Client: The target is a type-4 uracil-DNA glycosylase from Burkholderiales: MATTKHTSKRASKQTTKPTSQTEGETPAQPEVDPDQQPATLDDCRRCPLWANATQGVPGAGPRRAPIMMVGEQPGDKEDLQGLPFVGPAGALLDDALVEAGVGRKDVYVTNAVKHFKWTPRGKRRMHKTPAQREVDACRYWLDQELESVGAQVIVALGATALKAVLEDPKSRLQDAIGKVIEHGDRLVVATYHPSFALRAPDPETRHRAYAAIVAALQDAKKLAQRRK

The starting design is an 83-residue minibinder: SARELLAALDRARDEVSEAMDQMRRPDDDDDEDDDGGFFGRIIRAERGEAETPEDARLGEQWAAAKDFIRLLNRLRREVAALL

Predicted starting complex, target first:
């Protein structure tokens, strides 16, 4: 029996109508303009993630800080509250900061991607790794944070953050851990994302991942103190 | 005062967040497929495809809570800018 394939070429019908005609509903296909220069995160449509997120989540911390920590994206609790690292990963990060002797109020904390990317699973929203084009589009905000905060030391928490901070999608976390990487006039220290430690399959893997996070924060503290 | 208003906005956000958490807690079945769980119902309701009147009401309540948190955060940023 022959299989008949139909290739349907539908012309893309992009409307330029203002979104004000959509009363709080998510469009069937989200509006995306990667070249947009939005004044506020609330207006950002540079990637499609805005459509299923509750809100964009900006970084938080001092207006200027010697250390900036960059994670991957908001999680479930961050998305609902509009604050970075306030969920379980944030709690683990807080523990690591205390152990490293770094005050949370002395660092600026943000994510490479400002909108939560997720799929449903029962009562939970499960993270999905941002696509590289979504990370690239969201650099618009990360670049502004990097310039305004002026941190000398960047701690990249996980592979997505590392790729965003180094502007290199081929960066691999395993090659970066334990090193100090020069990128422009900043130093980059990479480690695991706290979620990796939380989801480790056994206590030994969890303890090693947590210890690596603490060590990276200790290194960042030392580097920030030396760079005047 | 603006400081007192910031504190009130923070308290309101925490209360709405807790209410949203409680909407999710009566979930008796984490084994349901993605389409049958709490957020599957929310997504269908947001698309106008709620399977029951209860799901439609749930979707409306969830959407209202999201709108309220976004409003509280916008107001907080505006009030904080006055300090």
């Amino acid at each position: 029996m022959a299989t008949t394939k139909h290739t349907s070429k539908r012309a893309s019908k992009q409307t330029t109508k203002p979104t004000s005609q959509t009363e709080g509903e998510t469009p069937a296909q989200p509006e995306v303009d990667p070249d947009q220069q939005p004044a506020t995160l609330d207006d950002c449509r540079r990637c499609p993630l805005w459509a299923n997120a509750t809100q964009g989540v900006p970084g938080a911390g001092p207006r200027r800080a010697p250390i900036m920590m960059v994670g991957e994206q908001p999680g479930d609790k961050e998305d609902l509250q509009g604050l970075p690292f306030v969920g379980p990963a944030g709690a683990l990060l807080d523990d690591a900061l205390v152990e490293a002797g770094v005050g949370r109020k002395d660092v600026y904390v943000t994510n490479a991607v400002k909108h939560f990317k997720w799929t449903p699973r029962g009562k939970r929203r499960m993270h999905k790794t941002p696509a590289q084009r979504e990370v690239d589009a969201c650099r618009y905000w990360l670049d502004q944070e990097l310039e305004s905060v002026g941190a000398q030391v960047i701690v990249a928490l996980g592979a997505t953050a590392l790729k965003a901070v180094l502007e290199d999608p081929k960066s691999r976390l395993q090659d970066a851990i334990g090193k100090v990487i020069e990128h422009g006039d900043r130093l980059v220290v990479a480690t695991y994302h706290p979620s990796f430690a939380l989801r480790a399959p056994d206590p030994e893997t969890r303890h090693r991942a947590y210890a690596a996070i603490v060590a990276a924060l200790q290194d960042a503290k030392k580097l920030a103190q030396r760079r005047k | 005062s603006a400081r007192e208003l910031l504190a009130a906005l923070d308290r309101a956000r925490d209360e709405v967040s807790e209410a949203m958490d409680q909407m999710r807690r009566p979930d008796d079945d984490d084994d349901e497929d993605d389409d049958g769980g709490f957020f599957g119902r929310i997504i269908r309701a947001e698309r106008g495809e709620a399977e029951t009147p209860e799901d439609a009401r749930l979707g409306e309540q969830w959407a209202a809570a999201k709108d309220f948190i976004r409003l509280l955060n916008r107001l907080r940023r505006e009030v904080a800018a006055l300090l």

Where does it sit?

Consultant: Every structure and outcome here is computed, with no affinity measured. The binder's first helix meets target Asp76 and Leu80. Its second lies against the target's strand-and-loop stretch from Trp118 to Arg125, and its third reaches target Asp42, Thr54 and Gln55. Each trial alters the best design so far, the baseline.

Client: What does E32D/D34P/I69Q/N73Q do?

Consultant: It comes out far behind in the prediction, with no reliable placement. Binder Asn73, in the third helix, originally hydrogen-bonds to target Gln55, while the other swapped residues have little or no contact. Longer glutamine may fit that bond poorly, but no swap is isolated.

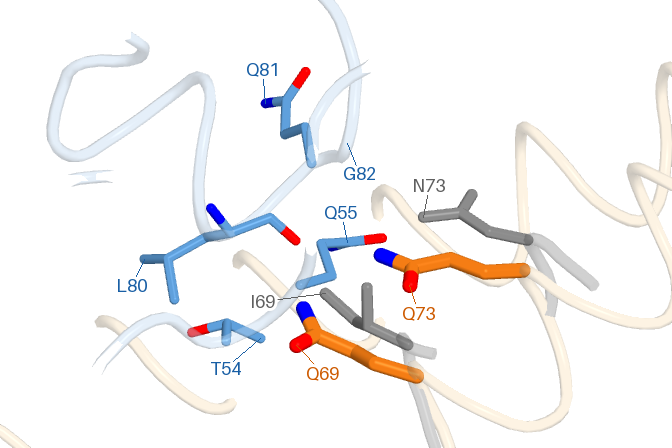
N73Q and I69Q are overlaid on the earlier pose near target Thr54, Gln55 and Leu80, with old side chains gray, new ones orange and target residues blue. The close-ups each come from a single predicted structure, whose polar contacts are dashed; the discussion ignores those that don't recur across predictions.

Client: And F38Y/F39S/N73Q?

Consultant: This also scores far below the baseline, and its pose is uncertain. In the baseline, binder Phe38 and Phe39 make backbone hydrogen bonds to target Gly122, and Phe39 nestles among target Trp118, Pro120, Lys123, Arg124 and Arg125. Small, polar serine probably cannot fill that space, though the other swaps may contribute.

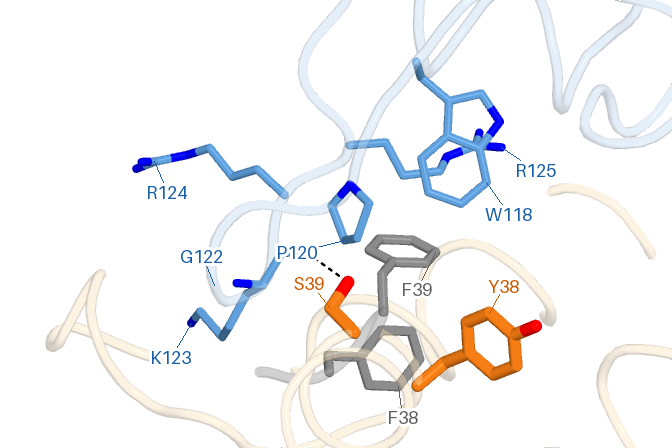
F39S and F38Y are shown with target Trp118, Pro120 and Gly122 through Arg125.

Client: How about R13N/F39L/G40S/K66L?

Consultant: It is predicted to impair binding severely, again without a trustworthy pose. Leucine keeps binder position 39 hydrophobic but lacks the flat ring. Binder Lys66, which rests against target Thr54, changes too, as do the marginal contacts Arg13 and Gly40, so the cause is unresolved.

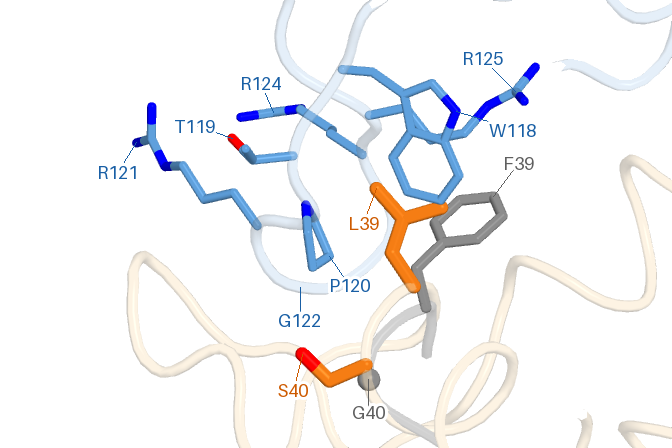
F39L and G40S are overlaid on the earlier pose near target Trp118, Pro120 and Gly122.

Client: What about D30P?

Consultant: It outperforms the starting design in silico and becomes the baseline. This binder loop position gives up its salt bridge to target Arg124, while binder Met20 gains contact with target Thr54. Proline may helpfully restrict the loop, and the bridge appears dispensable.

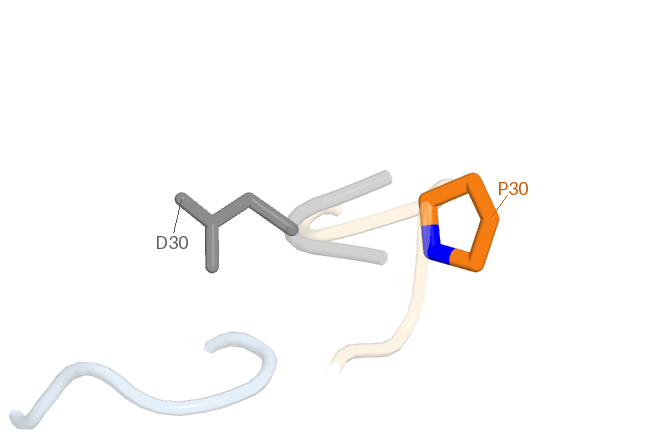
D30P is shown with the old binder overlaid on the new pose and no target residue close enough to draw.

Client: And D27S, in the same loop?

Consultant: It scores below the baseline. Binder Asp27 has no lasting target contact, whereas serine grazes target Lys123 in a shifted pose. Negative charge may be useful near this basic stretch, but the contacts do not establish that.

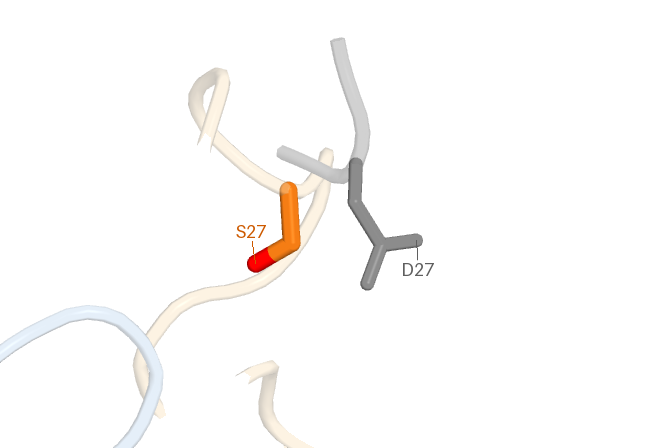
D27S is shown with the old binder overlaid on the new pose and no target residue within drawing range.

Client: What happens with S17I/P30D/D33N?

Consultant: It comes out ahead in the prediction, and all these swaps carry forward. Binder Ser17, in the first helix, hydrogen-bonds to the backbone of target Leu80; isoleucine instead lies against Leu80 and Gln81, plausibly covering more nonpolar surface. Binder Asn33 and the restored Asp30 only brush the target's loop. As the pose shifts, binder Arg13 reaches target Gln81, Met20 leaves target Thr54, and Trp62 leaves target Leu80. No swap can claim sole credit.

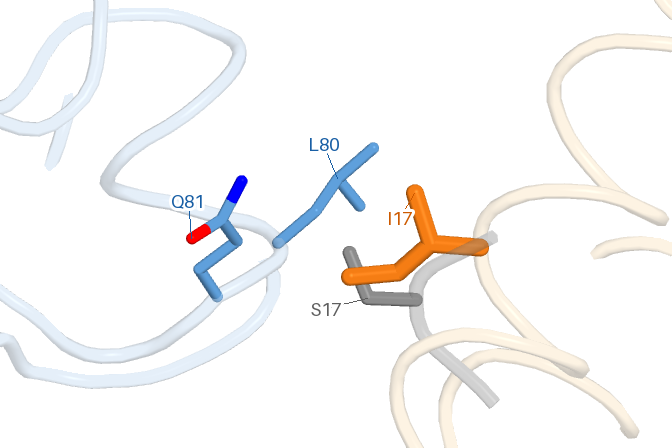
S17I is shown beside target Leu80 and Gln81.

Client: How does D31G/D34E/G37P/F39Y fare?

Consultant: It underperforms badly in silico. Binder Tyr39 keeps much of the ring packing but loses target Arg124. Binder positions 38 and 39 both lose their backbone bonds to target Gly122, although binder Glu34 forms one, and Ile43 leaves target Trp118. The added hydroxyl or the rigid proline just before the second helix may disturb the fit.

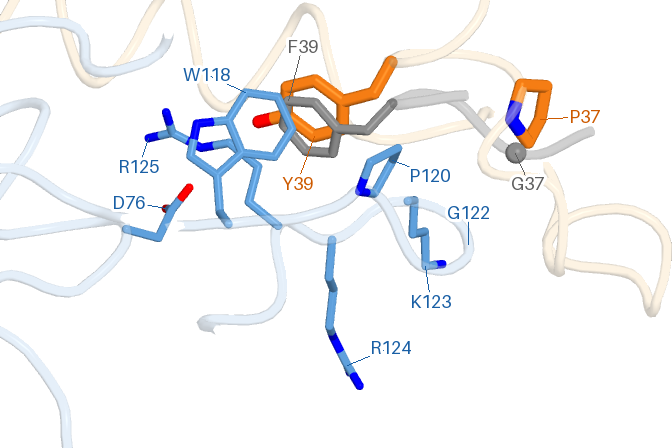
F39Y and G37P are shown with target Trp118, Pro120 and Gly122 through Arg125.

Client: And R77E?

Consultant: That swap is predicted to impair binding. Binder Arg77, in the third helix, forms a salt bridge with target Asp42; glutamate settles against target Thr40 instead, and the pose shifts. New hydrogen bonds from binder Arg13 to target Gln55 and Gln81 apparently do not compensate, suggesting that positive charge belongs opposite Asp42.

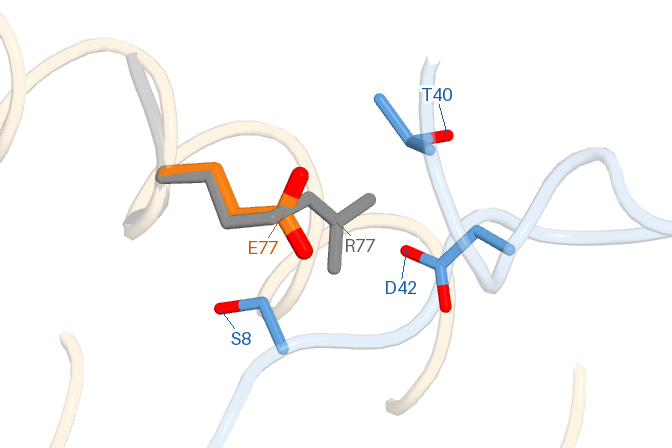
R77E is shown near target Thr40 and Asp42, with the old binder overlaid on the new pose.

Client: What about R13K/R24Q/D31E/R70Y?

Consultant: It scores below the baseline. Binder Tyr70 exchanges a hydrogen bond to the backbone of target Thr54 for one to target Asp43, and binder Lys13 bonds to target Gln55. However, neutral Gln24 loses the salt bridge to target Asp76, binder Met20 leaves target Leu80, and binder Phe38 releases the target's loop. Those losses plausibly outweigh the gains.

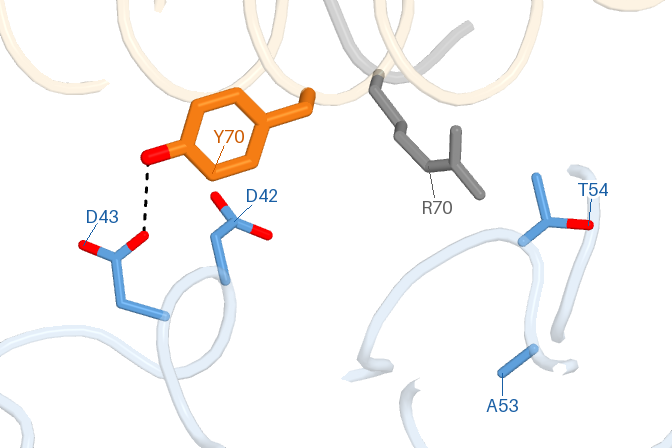
R70Y is shown with target Asp42, Asp43, Ala53 and Thr54.

Client: And R25E/I43L/R47A/E49R?

Consultant: This set is predicted to improve binding and becomes the baseline. Binder Arg25, in the first helix, has no stable partner, whereas glutamate forms a salt bridge with target Lys123. Binder Leu43 preserves the packing against target Trp118 and Pro120, Ala47 stays clear, and Arg49 just skims target Pro27. The new charge pair is a likely contributor, though it is not tested alone.

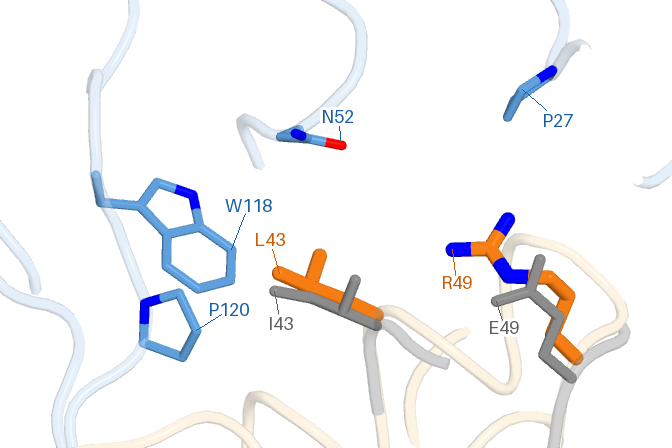
I43L and E49R are shown with target Pro27, Asn52, Trp118 and Pro120.

Client: What does E32H/G37L/I69L do?

Consultant: It falls far behind in the prediction and adopts a different pose. Binder position 32 moves from the edge of target Arg121 and Gly122 to His127, Leu37 loses glycine's light touch on target Gly122, and position 69 stays peripheral. Replacing a flexible glycine may reshape the binder's loop, but that is an inference.

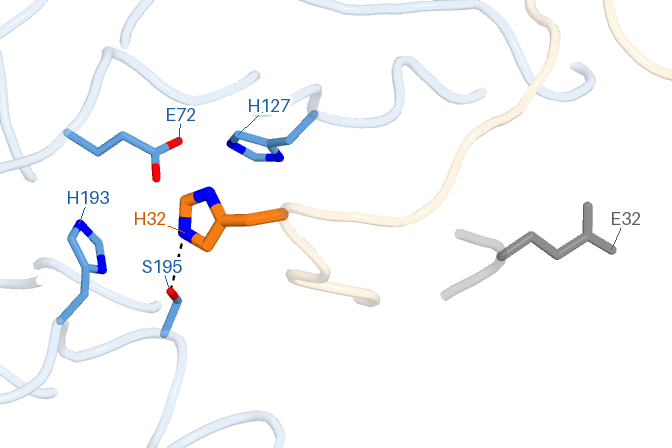
E32H is shown near target Glu72, His127 and His193, with the old binder overlaid on the new pose.

Client: How about R24W/D30E/G40V?

Consultant: It scores far below the baseline. Binder Trp24 leans on target Lys123 in place of the salt bridge to Asp76, and binder Val40 presses against target Pro120. The pose shifts, and binder Phe38 and Phe39 lose their backbone bonds to target Gly122. The added bulk may pry the second helix away.

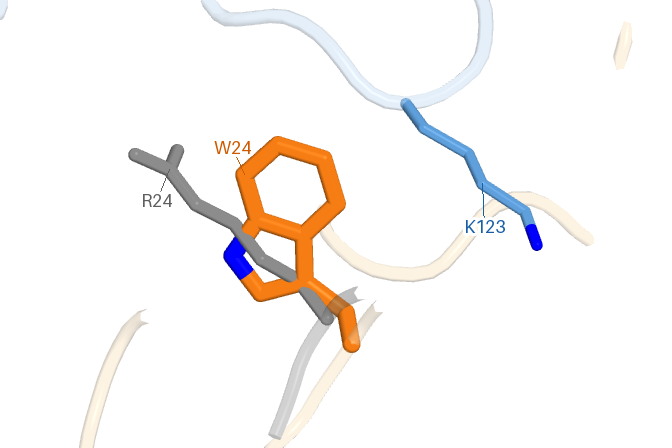
R24W is shown beside target Lys123, with the old binder overlaid on the new pose.

Client: And R24A/D27S/L71E?

Consultant: It is predicted to impair binding greatly. Binder Ala24 cannot pair with target Asp76, and the pose shifts. Binder positions 27 and 71 have no settled target contact before or after, though charge at 71 could disturb the binder's own packing. D27S already underperforms alone on an earlier baseline, so the lost bridge need not explain everything.

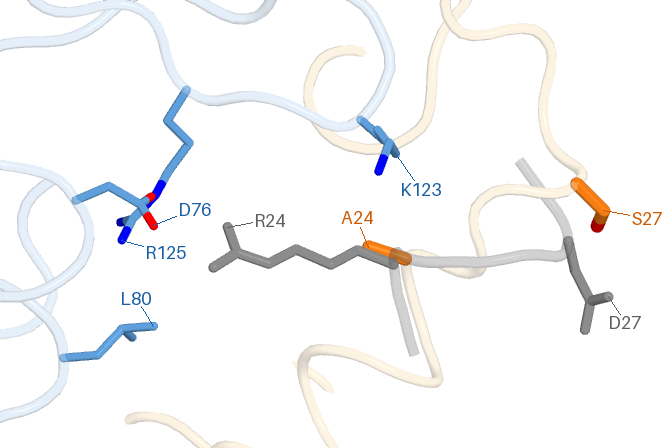
R24A and D27S are shown with target Asp76, Leu80, Lys123 and Arg125.

Client: What about F39G?

Consultant: It underperforms by a wide margin in silico. Without its ring, binder position 39 only grazes target Trp118, Pro120 and Gly122, losing its packing and backbone bond as the pose shifts. This lone swap supports Phe39 as an anchor, though glycine may also loosen the helix.

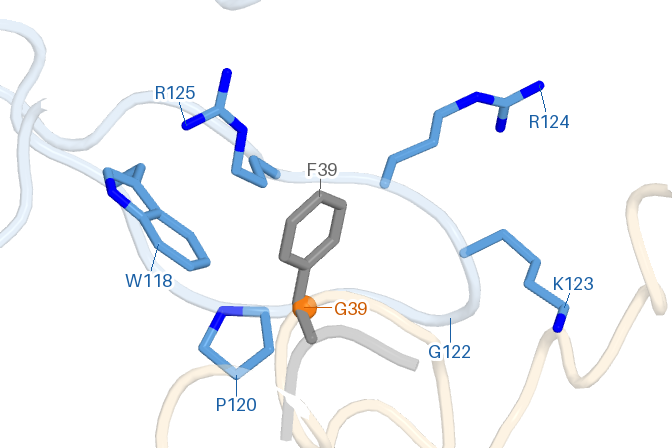
F39G is shown with target Trp118, Pro120 and Gly122 through Arg125.

Client: And E46I?

Consultant: It comes out far behind in the prediction. Neither side chain at this second-helix position holds a target contact. The pose shifts and binder Arg70 gains a hydrogen bond to the backbone of target Ala53, but the contacts do not explain the drop.

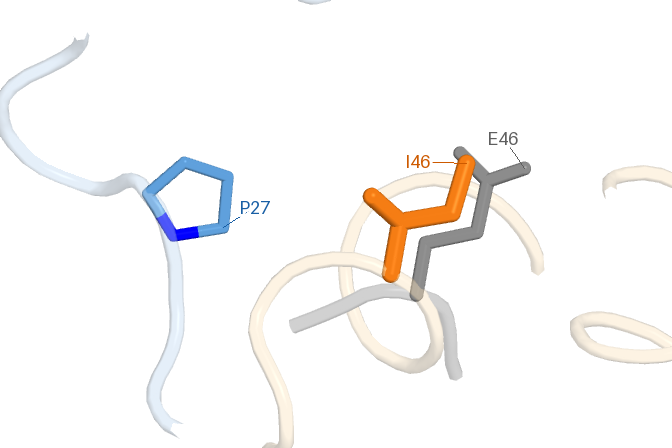
E46I is shown near target Pro27.

Client: Which design is best overall?

Consultant: The one carrying S17I/R25E/D33N/I43L/R47A/E49R scores far above the start, with a confidently predicted interface: SARELLAALDRARDEVIEAMDQMREPDDDDDENDDGGFFGRILRAEAGRAETPEDARLGEQWAAAKDFIRLLNRLRREVAALL

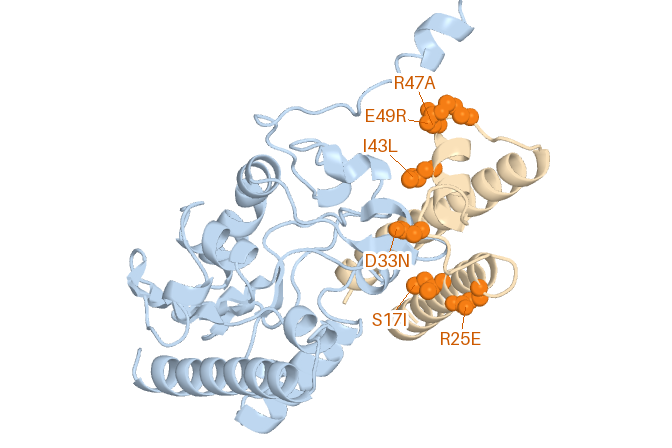
The final complex has the target in pale blue, the binder in pale orange and side chains differing from the start as orange spheres.

Client: What does this target want from a binder?

Consultant: The predictions favor phenylalanine at binder position 39 and an aliphatic side chain at 43 against target Trp118 and Pro120, with the backbone of 38 and 39 bonded to target Gly122. Hydrophobic Ile17 and Met20 cover target Leu80. Complementary charges pair binder Arg24 with target Asp76, Glu25 with target Lys123, and Arg77 with target Asp42. Binder Lys66, Arg70 and Asn73 supply packing and hydrogen bonds at target Thr54 and Gln55.

The predictions disfavor stripping the ring from 39 or reversing the charge at 77. Replacing Arg24 or Gly37 also looks risky, though the evidence comes only from combined swaps. Even binder Asp27 and Glu46, without lasting target contacts, are best spared serine and isoleucine, respectively.